Our target is MutT from Devosiaceae, an 8-oxo-dGTP pyrophosphatase of the NUDIX family, and our binder is a nanobody.

The target sequence: MIEKVCALPYRETSSALEVLSFLHPLAGRQFVKGTLETYEQPAIGAERELREESGLSIAASPILLGRDVIGFPPVPWHFYAFETTDLPDVSNHWTEDGGGLLFSFFWHPLDRDLNGEWHPIFHQAYRTIRASLPLIVRSDDRA

The starting nanobody, numbered sequentially rather than by an antibody scheme: QVQLQESGGGLVQPGGSLRLSCAASGTVTLNGLTGWYRQAPGKERELVASINFFDKTNYAESVEGRFTISRDNVKNTLYLQMNSLKPEDTAMYYCRDFDTDSWGQGTQVTVSS

Co-folded model of the target and the binder:
Amino acid sequence: MIEKVCALPYRETSSALEVLSFLHPLAGRQFVKGTLETYEQPAIGAERELREESGLSIAASPILLGRDVIGFPPVPWHFYAFETTDLPDVSNHWTEDGGGLLFSFFWHPLDRDLNGEWHPIFHQAYRTIRASLPLIVRSDDRA
Amino acid sequence: QVQLQESGGGLVQPGGSLRLSCAASGTVTLNGLTGWYRQAPGKERELVASINFFDKTNYAESVEGRFTISRDNVKNTLYLQMNSLKPEDTAMYYCRDFDTDSWGQGTQVTVSS
């Protein structure tokens, strides 16, 4: 059974809650996601995919946002948030894959819709992200 | 598990043409980001051409204007039309589906007089 993990580093700015995203030079705009490995725990898979695609190893423990069935064919996706501080507004990550690809990272504010530069599966994922992430941030405000 | 099969390679004279095919089976559909890579002896594997979900194509500078990537979603097949072939195009050619990280076995293209 194929399952996906989606790793969502987030930050608060004075104007919005933002989620780390990137421009894949061939595929367009994406959130970090990948296939869960056999017998891999989803939180571990999300950390692995984040490190592989962005180079980030984030000390904060991943927070489960939820699970949804996404795509065609539909498969389960596990969504994990990573609280971040002091990350740059833009950055690049070079992958060795296929002779090298440069991923260009940026922050997407949750109060903005995705546009047509994002594959439809990310529009589906965004509904879950946009609904879930503010709830975990709001619950932490009272600490 | 091999779900991608390349064909159409061979020996051709400079200036000639070949069409490579990559047939997908099983869970691989070739309707997302897919592409062709090549590897010449002693060189690193390089991306030659890609086509994404929106049918936007990308080409290596060395082949732009000579090679054309296309696909047939009914046949579940990816193509590379190679025109005006040069000796430096000699390589093993591989198709790839990026979504599943699947590769074919490769097909040899040799361009020599």

The target's site includes a hydrophobic patch at Leu26 and Ala27, the stretch from Gly116 to Phe122, and the charged residues Lys4, Lys33 and Asp97. All the structures and binding effects we will discuss are computed, not measured. Each design modifies the incumbent, our best so far, and is compared with it.

## Design 1

Phe98 to Tyr with Asp101 to Lys is a probable impairment. In CDR3, Phe98 only grazes the target's Leu26, while Tyr98 rests against its His24. Lys101, replacing a residue with no lasting contact, forms salt bridges to the target's Glu49, Glu52 and Glu53. These gains don't explain the result, and we keep the starting design.

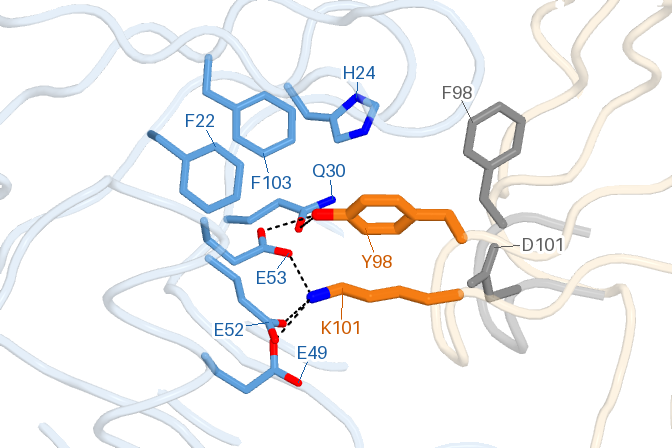
Phe98 to Tyr and Asp101 to Lys near the target's His24, Glu49, Glu52 and Glu53, with old side chains gray, new ones orange and target residues blue. Only one of the repeated predictions is pictured each time, with dashes for its possible hydrogen bonds; a bond that most other predictions lack is treated as absent in the text.

## Design 2

The variant with Asn31 to Asp and Phe53 to Tyr shows sharply reduced predicted binding. In the incumbent, Asn31 of CDR1 has no stable contact, and Phe53 of CDR2 lies against the target's His119 and Pro120. The variant cannot be placed reliably, so the cause is unclear. Both substitutions are dropped.

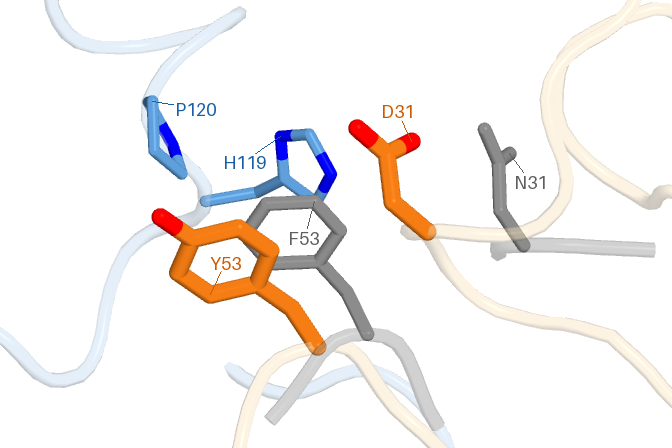
Asn31 to Asp and Phe53 to Tyr, with the target's His119 and Pro120.

## Design 3

With Gly32 to Leu and Phe54 to Trp, the expected effect on affinity is beneficial. Leu32 reaches the target's Ala27 and His119, where glycine offered no side chain. Phe54 merely brushed the target, but Trp54 settles against Glu117, Trp118 and His119 and hydrogen bonds to the Gly116 backbone. The binder's Tyr37 also gains a hydrogen bond to the target's Asp97. Both substitutions plausibly fill unused space, and this becomes the incumbent.

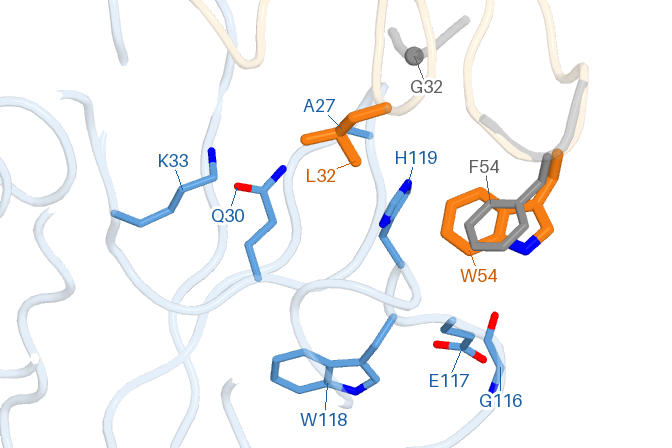
Gly32 to Leu and Phe54 to Trp beside the target's Ala27 and Gly116 through His119.

## Design 4

Thr27 to Val with Leu33 to Thr is probably a severe impairment. In CDR1, Val27 loosens threonine's contact with the target's Pro73. Thr33 still meets the target's Leu26 and Ala27, though a shorter, polar side chain may cover them less well. The bond from Tyr37 to the target's Asp97 also disappears. The incumbent stays.

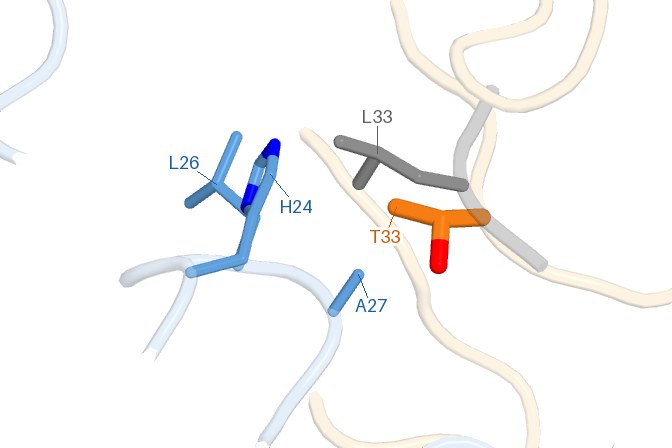
Leu33 to Thr, with the target's His24, Leu26 and Ala27.

## Design 5

The variant with Leu33 to Asn and Asp99 to Tyr is predicted to bind far less well. It has no dependable modelled position, but we know what it gives up: Leu33's hydrophobic contact with the target's Leu26 and Ala27, and Asp99's salt bridges to its Lys4 and Lys33. Either could matter, and we retain both original residues.

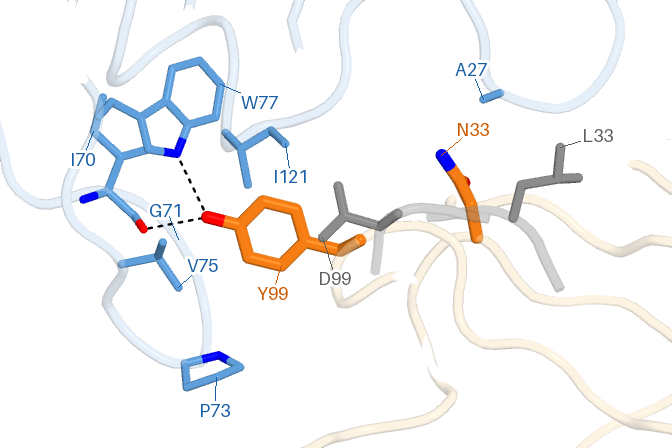
Leu33 to Asn and Asp99 to Tyr, with target residues including Ala27, Pro73 and Trp77.

## Design 6

For Trp54 to Phe and Asp55 to Gly, the computed effect on affinity is detrimental. Phe54 still lies along the target's Gly116 to Trp118 but, lacking the indole NH, loses the backbone hydrogen bond, and it no longer rests on His119. Position 55 makes no lasting contact either way. This suggests tryptophan matters, although glycine could also loosen CDR2. We keep the incumbent.

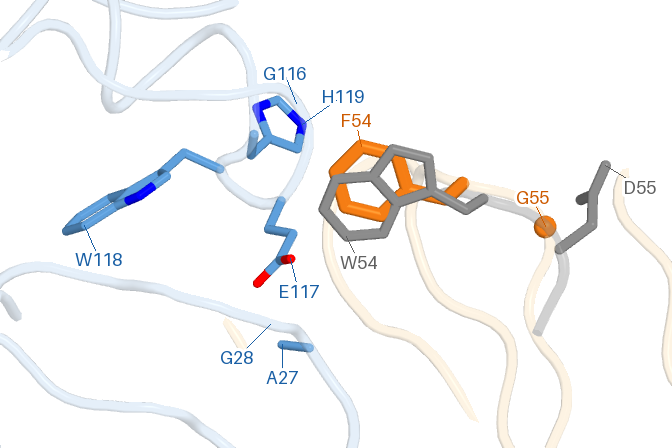
Trp54 to Phe and Asp55 to Gly beside the target's Gly116 through His119.

## Design 7

Leu32 to Ile with Ser50 to Asp is likely a major impairment, and no convincing complex emerges. Isoleucine's branching may fit poorly where leucine meets the target's Ala27 and His119. Aspartate puts a charge where serine skims its hydrophobic Leu26. Neither is carried forward.

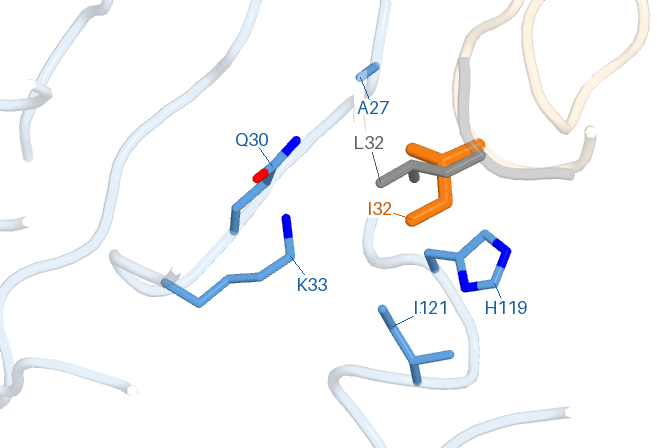
Leu32 to Ile, with the target's Ala27, His119 and Ile121.

## Design 8

The variant with Leu32 to Trp and Ser50 to Ile shows greatly reduced predicted binding. Trp32 keeps leucine's partners on the target, adds Gln30, Lys33, Ile121 and Phe122, and hydrogen bonds to the Ala27 backbone. Ile50 presses against the target's Leu26. Yet framework residues Tyr37 and Leu47 lose their hold on the target's Asp97 and Gly98, so the added bulk may shift the whole nanobody. The incumbent stands.

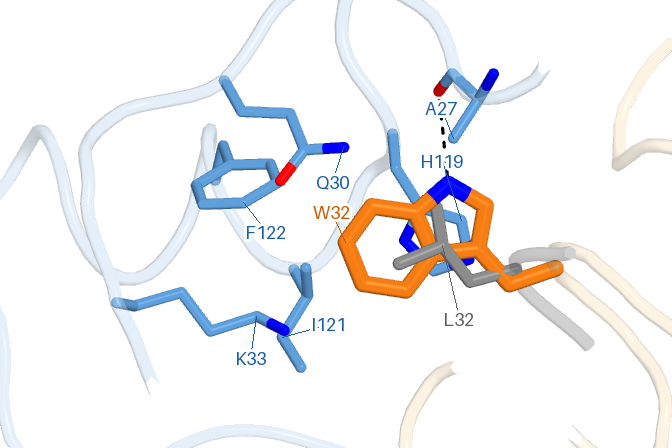
Leu32 to Trp among the target's Ala27, Gln30, Lys33, His119, Ile121 and Phe122.

## Design 9

With Ser50 to His and Phe53 to Leu, the expected effect on affinity is strongly detrimental. Histidine may crowd the target's Leu26, and leucine removes the aromatic ring from its His119 and Pro120. With no trustworthy structure, these remain inferences, and both substitutions are set aside.

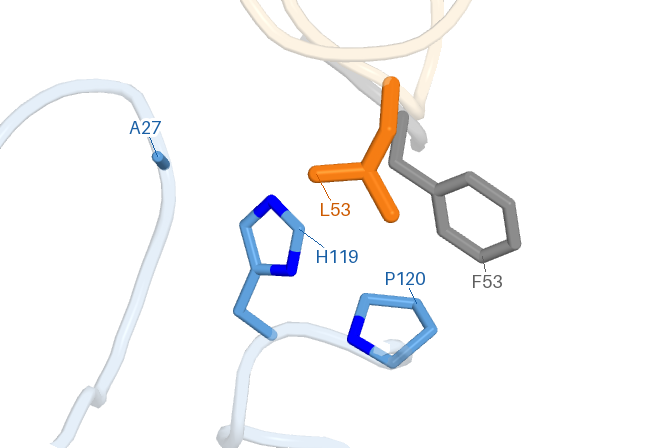
Phe53 to Leu, with the target's Ala27, His119 and Pro120.

## Design 10

Phe53 to Tyr with Phe98 to Tyr is a probable improvement. Tyr53 preserves the ring contact with the target's His119 and Pro120. Phe98 only grazed the target's Asp97, whereas Tyr98 sits against its His24 and Ala27 and hydrogen bonds to Gln30, a plausible source of the gain. Notice that each substitution appeared earlier in a losing pair, so context seems to matter. This is our new incumbent.

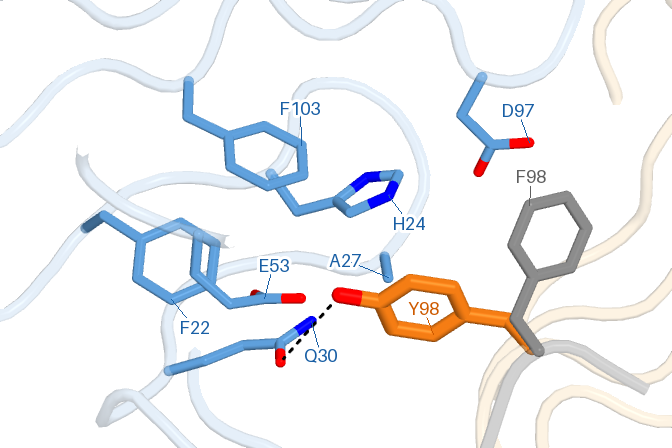
Phe98 to Tyr, with the target's His24, Ala27, Gln30 and Asp97.

## Design 11

The variant with Asn52 to Ser and Arg96 to Tyr is modelled to bind much more weakly. The shorter Ser52 loses asparagine's hydrogen bond to the target's Leu26 backbone. Tyr96 trades a salt bridge to the target's Asp97 for a faint touch on Gly98. Two polar anchors go at once, so we cannot apportion the loss. The incumbent remains.

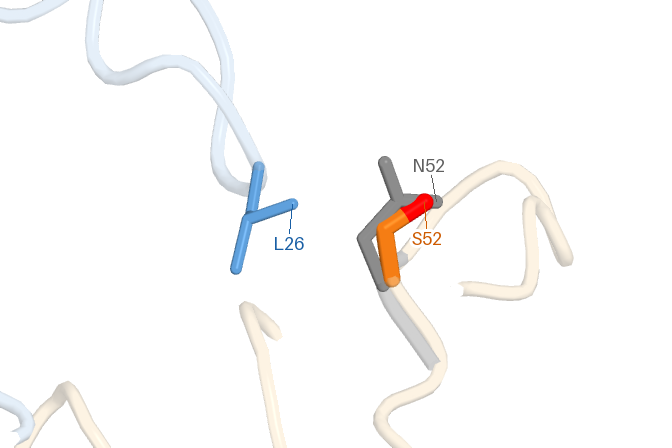
Asn52 to Ser beside the target's Leu26.

## Design 12

For Ser50 to Arg and Asn58 to Ile, the predicted effect on affinity is severely detrimental, and the docking is unreliable. Both original CDR2 residues border the target's Leu26, Asn58 more firmly. A long, charged arginine may not fit there, though isoleucine could also be responsible. We keep neither.

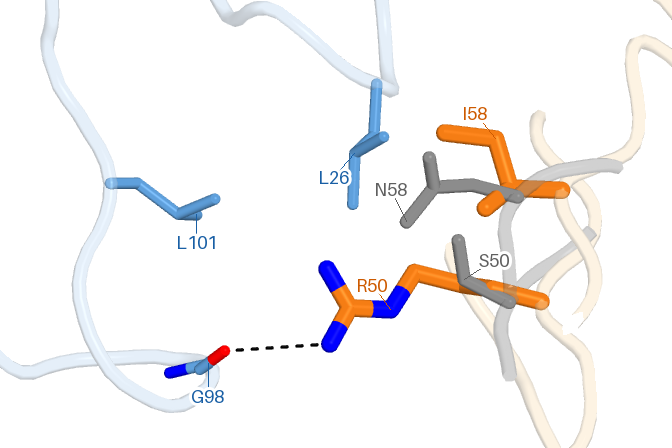
Ser50 to Arg and Asn58 to Ile, with the target's Leu26, Gly98 and Leu101.

## Design 13

Leu32 to Lys with Asp99 to Gly is probably a large impairment, with no well-defined complex. Lysine brings a charge to leucine's spot against the target's Ala27 and His119, while glycine cannot form the salt bridges to its Lys4 and Lys33. Both plausibly hurt, and the incumbent holds.

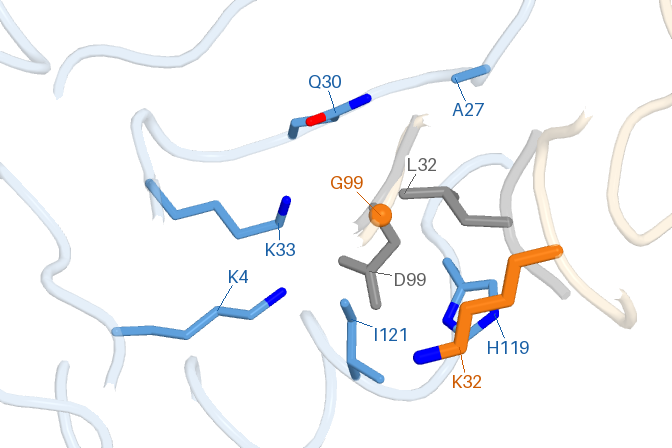
Leu32 to Lys and Asp99 to Gly, laid onto the earlier design's pose, with the target's Lys4, Ala27, Lys33 and His119.

## Design 14

The variant with Asn31 to Asp and Thr34 to Ala shows improved predicted binding. Asn31 only skimmed the target's His119, but Asp31 nestles against it and forms a hydrogen bond, a natural pairing of carboxylate and histidine. Position 34 has no lasting contact before or after, though it could act indirectly. Asp31 and Tyr53, which lost together in design 2, now coexist in our new incumbent.

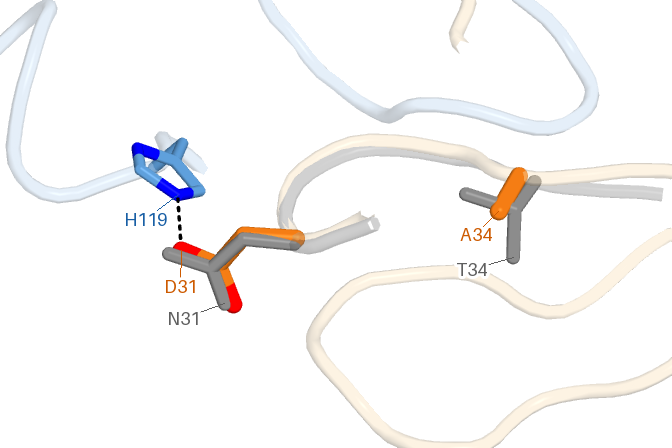
Asn31 to Asp and Thr34 to Ala, with the target's His119.

## Design 15

With Leu32 to Phe and Leu33 to Gly, the expected effect on affinity is detrimental. Phe32 spreads across the same broad target surface as Trp32 did, but Gly33 abandons the target's Leu26 and Ala27, and Tyr37 again loses its bond to Asp97. The wider contact apparently cannot compensate, so we keep the incumbent.

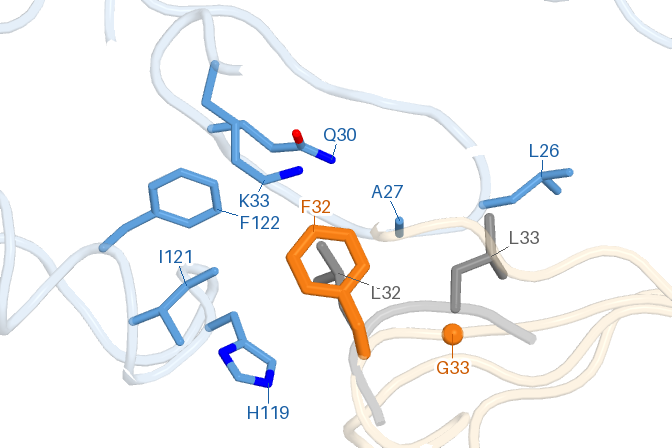
Leu32 to Phe and Leu33 to Gly, with target residues including Leu26, Ala27, His119 and Phe122.

## What the target wants

The best overall is design 14, confidently placed and predicted to bind far better than the start. It carries Asp31, Leu32, Ala34, Tyr53, Trp54 and Tyr98.

Its sequence: QVQLQESGGGLVQPGGSLRLSCAASGTVTLDLLAGWYRQAPGKERELVASINYWDKTNYAESVEGRFTISRDNVKNTLYLQMNSLKPEDTAMYYCRDYDTDSWGQGTQVTVSS

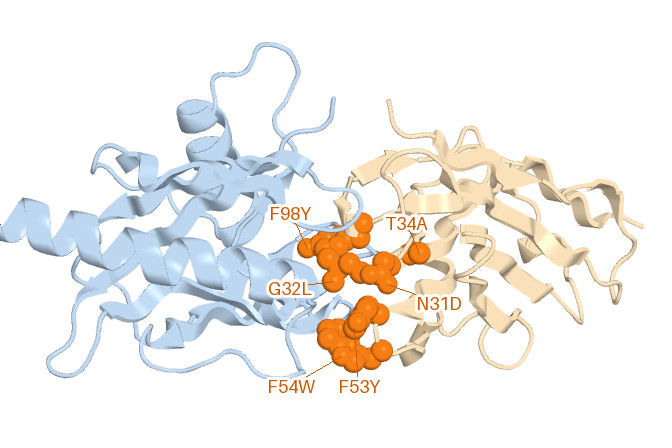
The final complex, with the target pale blue, the binder pale orange and side chains that differ from the start as orange spheres.

Because substitutions came in pairs, each preference is an inference. The predictions favor leucines at binder positions 32 and 33, covering the target's Leu26, Ala27 and His119. Around that histidine they favor an acid at 31, an aromatic ring at 53, and a tryptophan at 54 that can bond to the Gly116 backbone. Tyrosine at 98 suits the target's His24 and Gln30.

They also favor keeping the polar anchors: Asn52 to the target's Leu26 backbone, Tyr37 and Arg96 to its Asp97, and Asp99 to its Lys4 and Lys33. They argue against enlarging Ser50, shrinking Leu33, or adding bulk or charge at 32, and against trusting extra contacts that come at the expense of these anchors.